Substitutions in an antibody against a Gudongella ACT domain

A methionine sits on a strand of the ACT domain-containing protein from Gudongella, in a site that also includes an acidic loop. Here an antibody Fv directed at that site is modified, with each mutant compared against the parent sequence, the best design so far. All structures and outcomes described are computed predictions, and none comes from an experiment.

Target sequence: MTKTLHAMVKNGPESLMRITGLMKRRGCEVKSLRLELDEDSSMSTLVITLGANDDEMDNIIMQMRRFQDVFQLIEKYN

Starting antibody: VH: DVQLQESGPSLVKPSQTLSLTCSVTGDSVSRRGWSWIRKFPGNRLEYMGYVLFDGFTYYNPSLKSRISITRDTSKNQYYLDLNSVTTEDTATYYCANFFGRYWGQGTLVTVSA VL: DIVLTQSPATLSVTPGNSVSLSCRASQSVSILLHWYQQKSHESPRLLIKYASTRVSGIPSRFSGSGSGTDFTLSINSVETEDFGMYFCQQFALLSNTFGGGTKLEIK

Predicted starting complex, target first:
């Protein structure tokens, strides 16, 4: 399945390393990834589109919600 | 620096659609998230909604399906449409970027028969 | 729906003294809370992002603290230009609300 995730992340580049490392470990396809950095803080809006089966998708989302630098996460089905 | 300017009618009749434009200078409307906020008489602020840089929208549930926020990248503008207005929608309307650093001056919209 | 309760509703202070403004959330918002100042006939001015990050250009006498449900804006040595309304905002992707405000006025 394909799903787009929107998240509020702190320390965007470091968070991306952790998030993309998770996706590599789970064999998840990263179809697209964008950040909008907040110029006055270390916060960013992350938009990432993933391809995975339903069980892997649920596992990835659950683990992302547990990261200290991921403050909110919204799922959007494509 | 990013600058925002609201424009649109100052008077709208009940049951009509309130349509406002925010003109953006200093960055592309497609590179950022953008918001609409309003201030009611009595100094109460209400967050109306946003559109993110990828077009994802959030609308305040209190506005139900009456609200729409859209963008036009060729004009570098984004818009508020609020359907079926009543006198309760009389407020000063502000456009702002998603992260809240940049705000327009605000425009007063009165809903009156 | 997340309710932000600001207290006190009005705070009277003599310039030079220090004050603290309270914002309490009905459920945890983590650090996703902003503080704004709004003077008469002006747009809101962002003071503090994400509970404690002061925005560039905001005087160092303004500071924010807290996480979860209880947040504080502190103003050390209030100046005459500081009088006006102060609002907290919980800033989130799925919910976005303002507190009712605190009016800071001269004693």

Antibody residues are marked HC for the heavy chain or LC for the light chain, and unmarked residues belong to the target. Numbering runs sequentially along each chain.

The first mutant, HC Phe99Tyr in CDR-H3, ranks about level with the parent sequence. The phenylalanine rests against the target's Glu36, Asp38 and Ser44. Tyrosine trades Ser44 for Leu37 and adds hydrogen bonds to Thr45 and the Glu36 backbone. However, the salt bridge from HC Arg32 to Glu39 disappears and HC Phe53 loses some packing, which may cancel the benefit. The substitution is not kept.

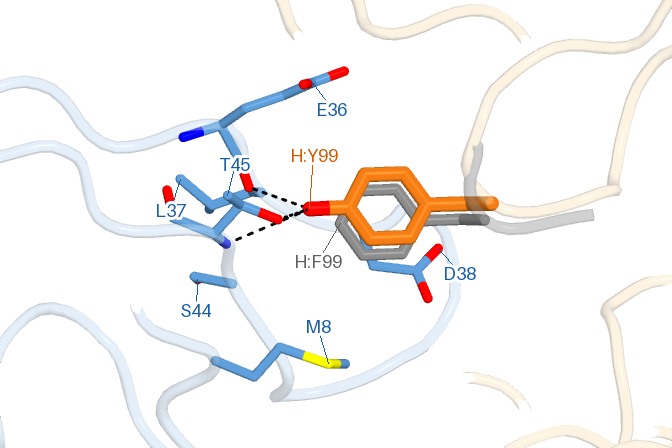
HC Phe99Tyr, with the old side chain gray, the new one orange, and target residues including Glu36, Asp38 and Thr45 blue. Only one of the repeated predictions is pictured each time, with dashes for its possible hydrogen bonds; a bond that most other predictions lack is treated as absent in the text.

HC Leu52Ser, in CDR-H2, leaves predicted binding essentially unchanged. Leucine lies against His6, which the shorter serine hardly reaches, so this contact seems to contribute little. The parent sequence stays as it is.

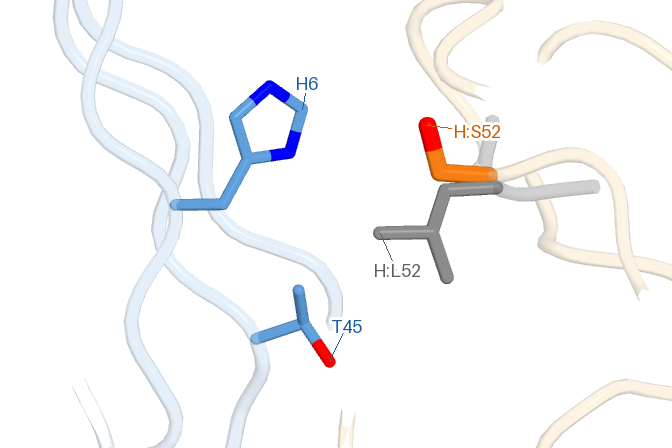
HC Leu52Ser beside target His6 and Thr45.

Combining HC Tyr50Phe in CDR-H2 with HC Phe99Ile gives a predicted loss. HC position 50 gives up a marginal contact with Ile74, while isoleucine retains only Asp38 among its predecessor's partners. The backbone hydrogen bond from HC Gly33 to Glu36 also goes. An aromatic ring may span this surface better than a branched side chain, though either substitution could be responsible.

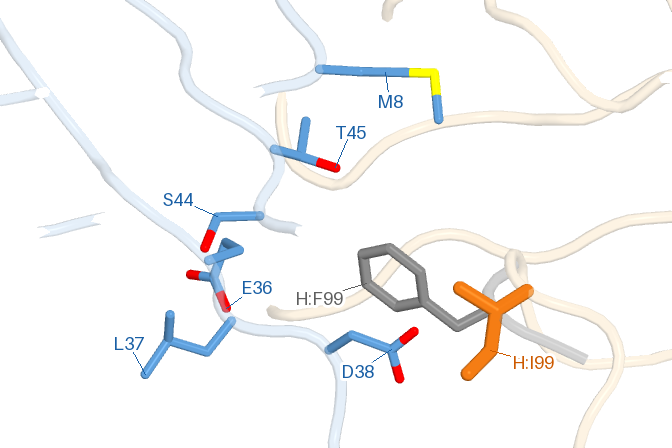
HC Phe99Ile near target Glu36, Asp38 and Ser44.

The mutant carrying HC Gly33Ala in CDR-H1 and HC Phe53Leu in CDR-H2 ranks worse. Alanine preserves the backbone bond to Glu36. Leucine still meets Glu36 and Arg34, adding a backbone bond to the latter, but loses the ring's packing against Leu35, Thr45 and Val47. Reduced coverage of the strands is a plausible cause, although a cost from the alanine cannot be excluded.

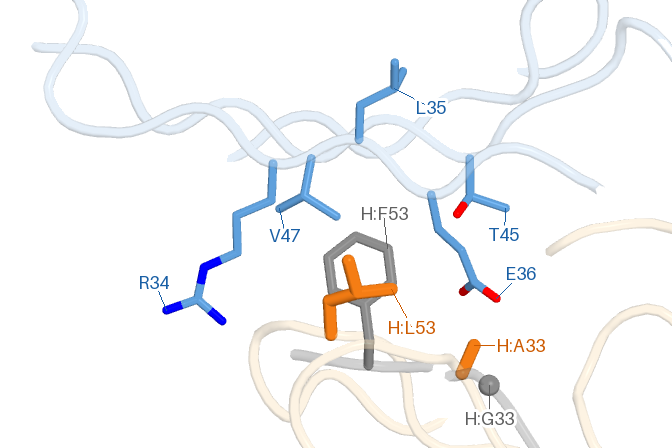
HC Phe53Leu and HC Gly33Ala with target Arg34, Leu35, Glu36, Thr45 and Val47.

With HC Gly33Lys and the CDR-L3 substitution LC Leu93Val, the antibody is predicted to bind more weakly. Lysine forfeits the backbone bond to Glu36 and only grazes Met8 and Thr45. Valine keeps a backbone bond to Gln72 but no longer fills the patch that leucine covers, formed by His6, Ala7, Met8 and Ile74. Too much bulk at one position and too little reach at the other may each contribute.

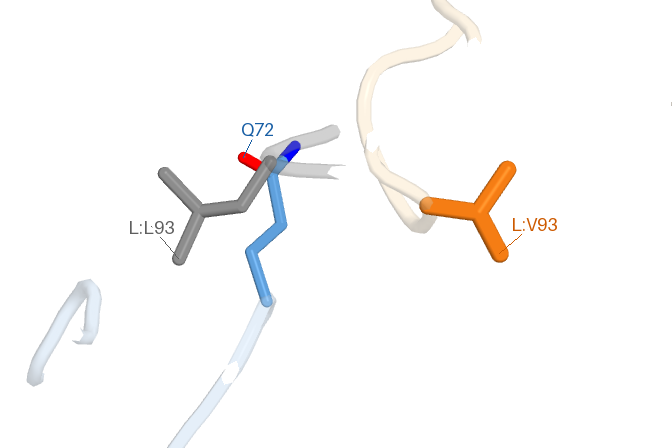
LC Leu93Val near target Gln72, with the old antibody overlaid on the new pose.

LC Tyr50Trp in CDR-L2, together with LC Leu93Glu, ranks worse. Tryptophan keeps the tyrosine's contacts with Met8 and Met43, loses Ser41, and hydrogen bonds to Asp38 and Ser42. Glutamate holds only the backbone bond to Gln72, and HC Arg101 loses its salt bridge to Asp40. A carboxylate probably suits the largely nonpolar patch around Met8 poorly, but its effect is not isolated.

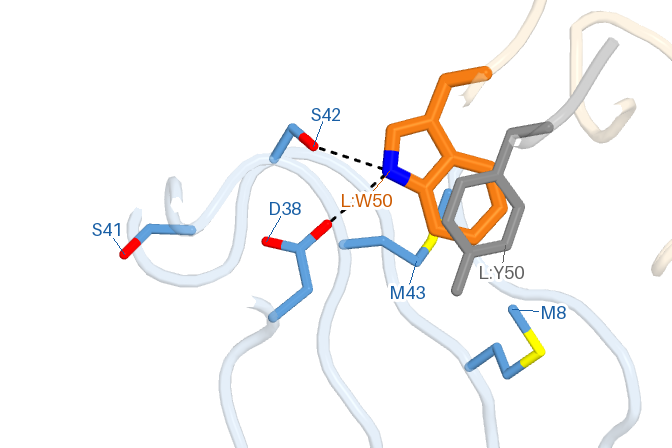
LC Tyr50Trp among target Met8, Asp38, Ser41, Ser42 and Met43.

LC Tyr50Arg alone produces a large predicted loss. Tyrosine lies against Met8, Ser41 and Met43, whereas the mutant cannot be placed reliably on the target, so there are no new contacts to interpret. The methionines may favor an aromatic face over a positive charge, despite the acidic loop nearby.

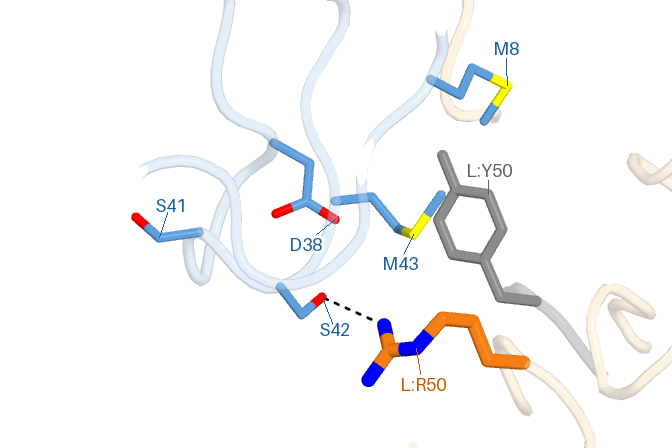
LC Tyr50Arg with target Met8, Asp38, Ser41 and Met43.

HC Arg101Gly, in CDR-H3, is predicted to bind more tightly. Arginine packs against Asp40 and forms a salt bridge with it, while glycine makes no lasting target contact, so the contacts do not explain the gain. In general, an exposed salt bridge may not repay the cost of desolvating and ordering a long side chain, and glycine allows a loop more backbone shapes. This mutant becomes the parent sequence.

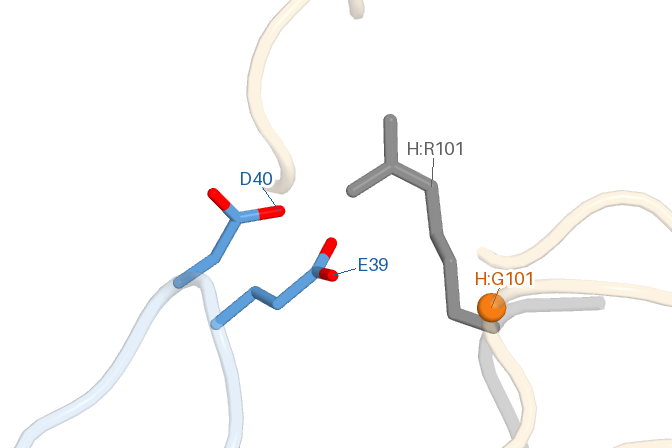
HC Arg101Gly beside target Glu39 and Asp40.

Pairing HC Phe53Tyr with LC Leu93Phe ranks far worse. In the parent sequence, HC Phe53 covers the strands around Leu35 and Val47, and LC Leu93 meets Ala7, Met8 and Ile74. The mutant's modelled placement is too uncertain to read. Both side chains grow, so crowding is conceivable, but neither can be singled out.

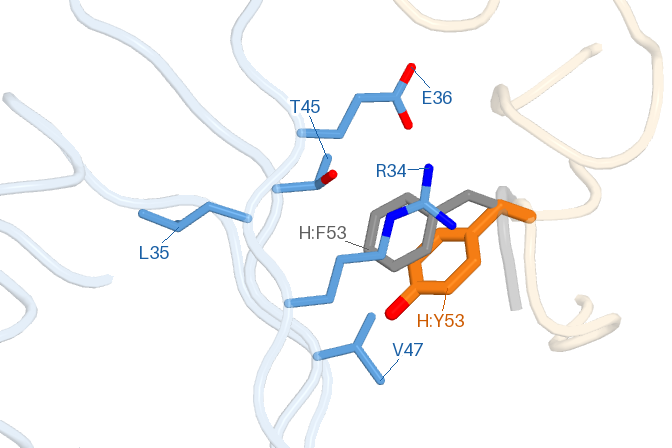
HC Phe53Tyr near target Arg34, Glu36, Thr45 and Val47.

HC Arg32Lys in CDR-H1 and LC Ala92Gly in CDR-L3 together bring a predicted gain. Lysine stays against Glu36 but lacks the arginine's salt bridge to Glu39. Glycine, like alanine, only brushes Met8 and Gln72, and HC Phe99 picks up Leu37. These small shifts offer no clear explanation. Both substitutions enter the parent sequence.

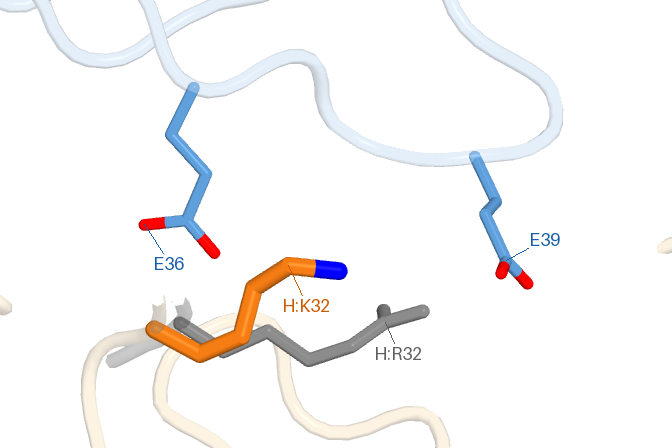
HC Arg32Lys with target Glu36 and Glu39.

HC Tyr102Gln, in CDR-H3, makes no appreciable difference to the ranking. Tyrosine packs against and hydrogen bonds to Glu39, whereas glutamine has no persistent partner on the target. New contacts from HC Phe56 and HC Thr57 to Asn78 may compensate, or the Glu39 interaction may be worth little. The tyrosine is retained.

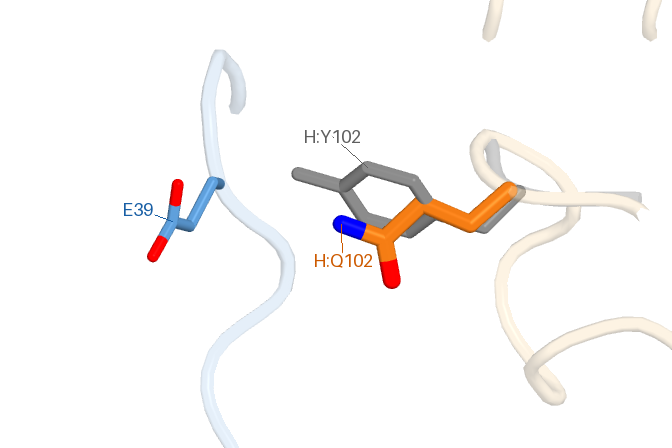
HC Tyr102Gln beside target Glu39.

The mutant with HC Asp54Ile in CDR-H2 and LC Leu93Ser is predicted to bind much more weakly. Isoleucine keeps contact with His6 and Val47 and reaches Thr4 and Lys76, but cannot replace the aspartate's hydrogen bond to His6. Serine keeps the Gln72 backbone bond and none of the leucine's packing, while HC Phe53 loses Arg34 and Glu36. The missing polar anchor, the vacated nonpolar patch, or both could account for the drop.

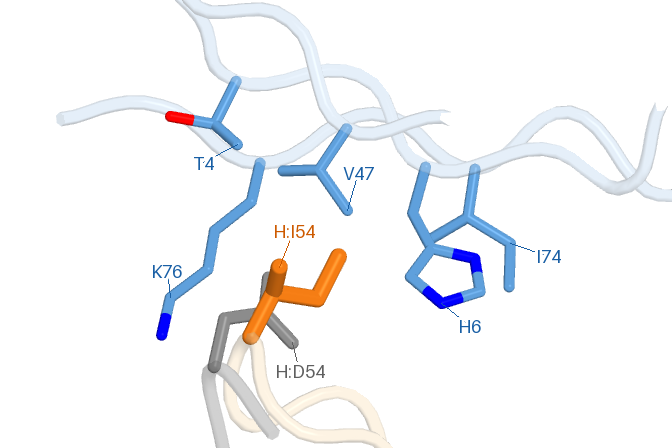
HC Asp54Ile near target Thr4, His6, Val47 and Lys76, with the old antibody overlaid on the new pose.

HC Phe53Trp with LC Leu93Arg gives a large predicted loss. Tryptophan maintains the contacts with Arg34, Glu36 and Val47 and adds Thr45. Arginine loses both the leucine's packing and its backbone bond to Gln72, and HC Tyr102 parts from Glu39. The contacts point toward a charge that fits the Met8 patch badly, although the larger ring may also disturb the fit.

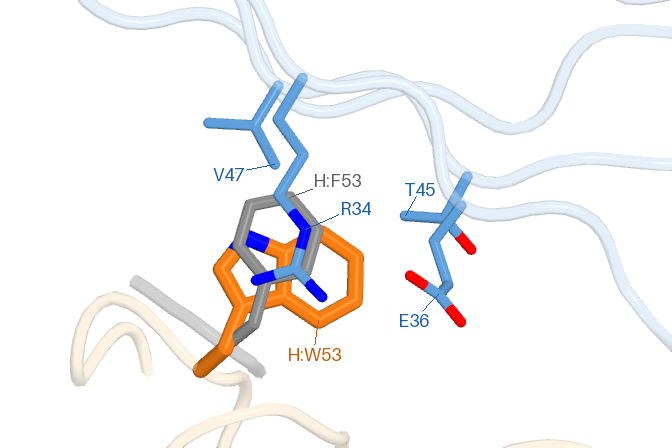
HC Phe53Trp with target Arg34, Glu36, Thr45 and Val47.

LC Ile31Ser in CDR-L1, combined with LC Leu93Phe, ranks worse. Serine scarcely reaches Phe71, against which isoleucine packs. The new phenylalanine keeps all the leucine's contacts and adds Thr45, so a ring can be accommodated here in the model. The cost may come from uncovering Phe71 or from strain around the bulkier side chain.

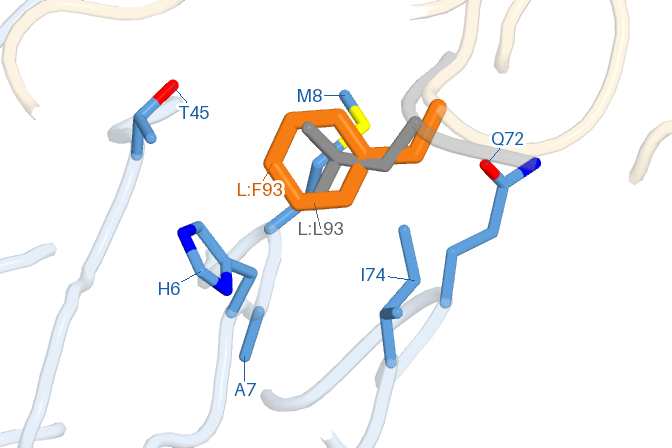
LC Leu93Phe among target His6, Ala7, Met8, Thr45, Gln72 and Ile74.

HC Lys32Arg, a reversion, together with LC Phe91His in CDR-L3, is predicted to bind more tightly. Arginine keeps the Glu36 contact and restores the salt bridge to Glu39, while histidine only skims Met8, where phenylalanine packs. Elsewhere, HC Phe98 gains Thr45 and HC Phe99 exchanges Leu37 for Ser44, but LC Lys49 and LC Tyr50 lose hydrogen bonds to the acidic loop. The salt bridge may help, yet an earlier mutant improves while losing it, so the credit stays with the pair. Both substitutions are kept.

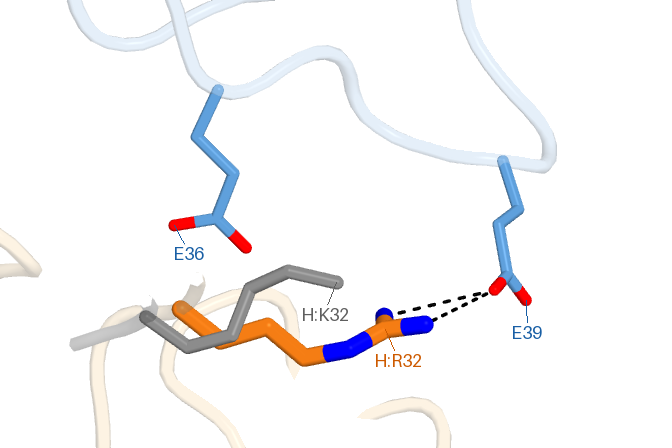
HC Lys32Arg beside target Glu36 and Glu39.

This last mutant is the best design overall and ranks far better than the starting antibody, with a confidently modelled interface. Its net substitutions are HC Arg101Gly, LC Phe91His and LC Ala92Gly.

Final antibody: VH: DVQLQESGPSLVKPSQTLSLTCSVTGDSVSRRGWSWIRKFPGNRLEYMGYVLFDGFTYYNPSLKSRISITRDTSKNQYYLDLNSVTTEDTATYYCANFFGGYWGQGTLVTVSA VL: DIVLTQSPATLSVTPGNSVSLSCRASQSVSILLHWYQQKSHESPRLLIKYASTRVSGIPSRFSGSGSGTDFTLSINSVETEDFGMYFCQQHGLLSNTFGGGTKLEIK

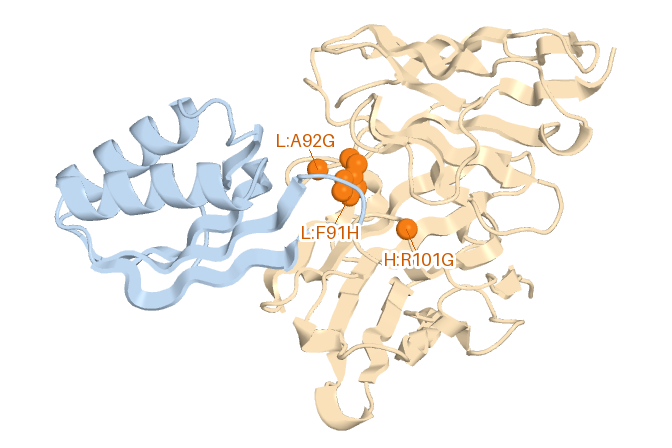
The final complex, with the target pale blue, the antibody pale orange, and side chains that differ from the start as orange spheres.

For this target, the predictions favor well-sized nonpolar side chains across the strands: leucine at LC 93 against His6, Ala7, Met8 and Ile74, phenylalanine at HC 53 around Leu35 and Val47, and isoleucine at LC 31 on Phe71. They also favor keeping HC Gly33 and HC Asp54, which hydrogen bond to Glu36 and His6 respectively. All these preferences are inferred from paired substitutions. Single substitutions support tyrosine over arginine at LC 50, beside the methionines, and either phenylalanine or tyrosine at HC 99.

HC 52 and HC 102 appear more tolerant. The predicted gains come with glycine at HC 101 and, in combinations, glycine at LC 92 and histidine at LC 91, none of which makes substantial target contact. HC Arg32 and LC Lys49 pair with the acidic loop in the final model, but a salt bridge there is no guarantee of tighter predicted binding. The changes to avoid, on these predictions, are charged or shorter side chains at LC 93, arginine at LC 50, and gaining new contacts at the expense of the existing packing on the strands.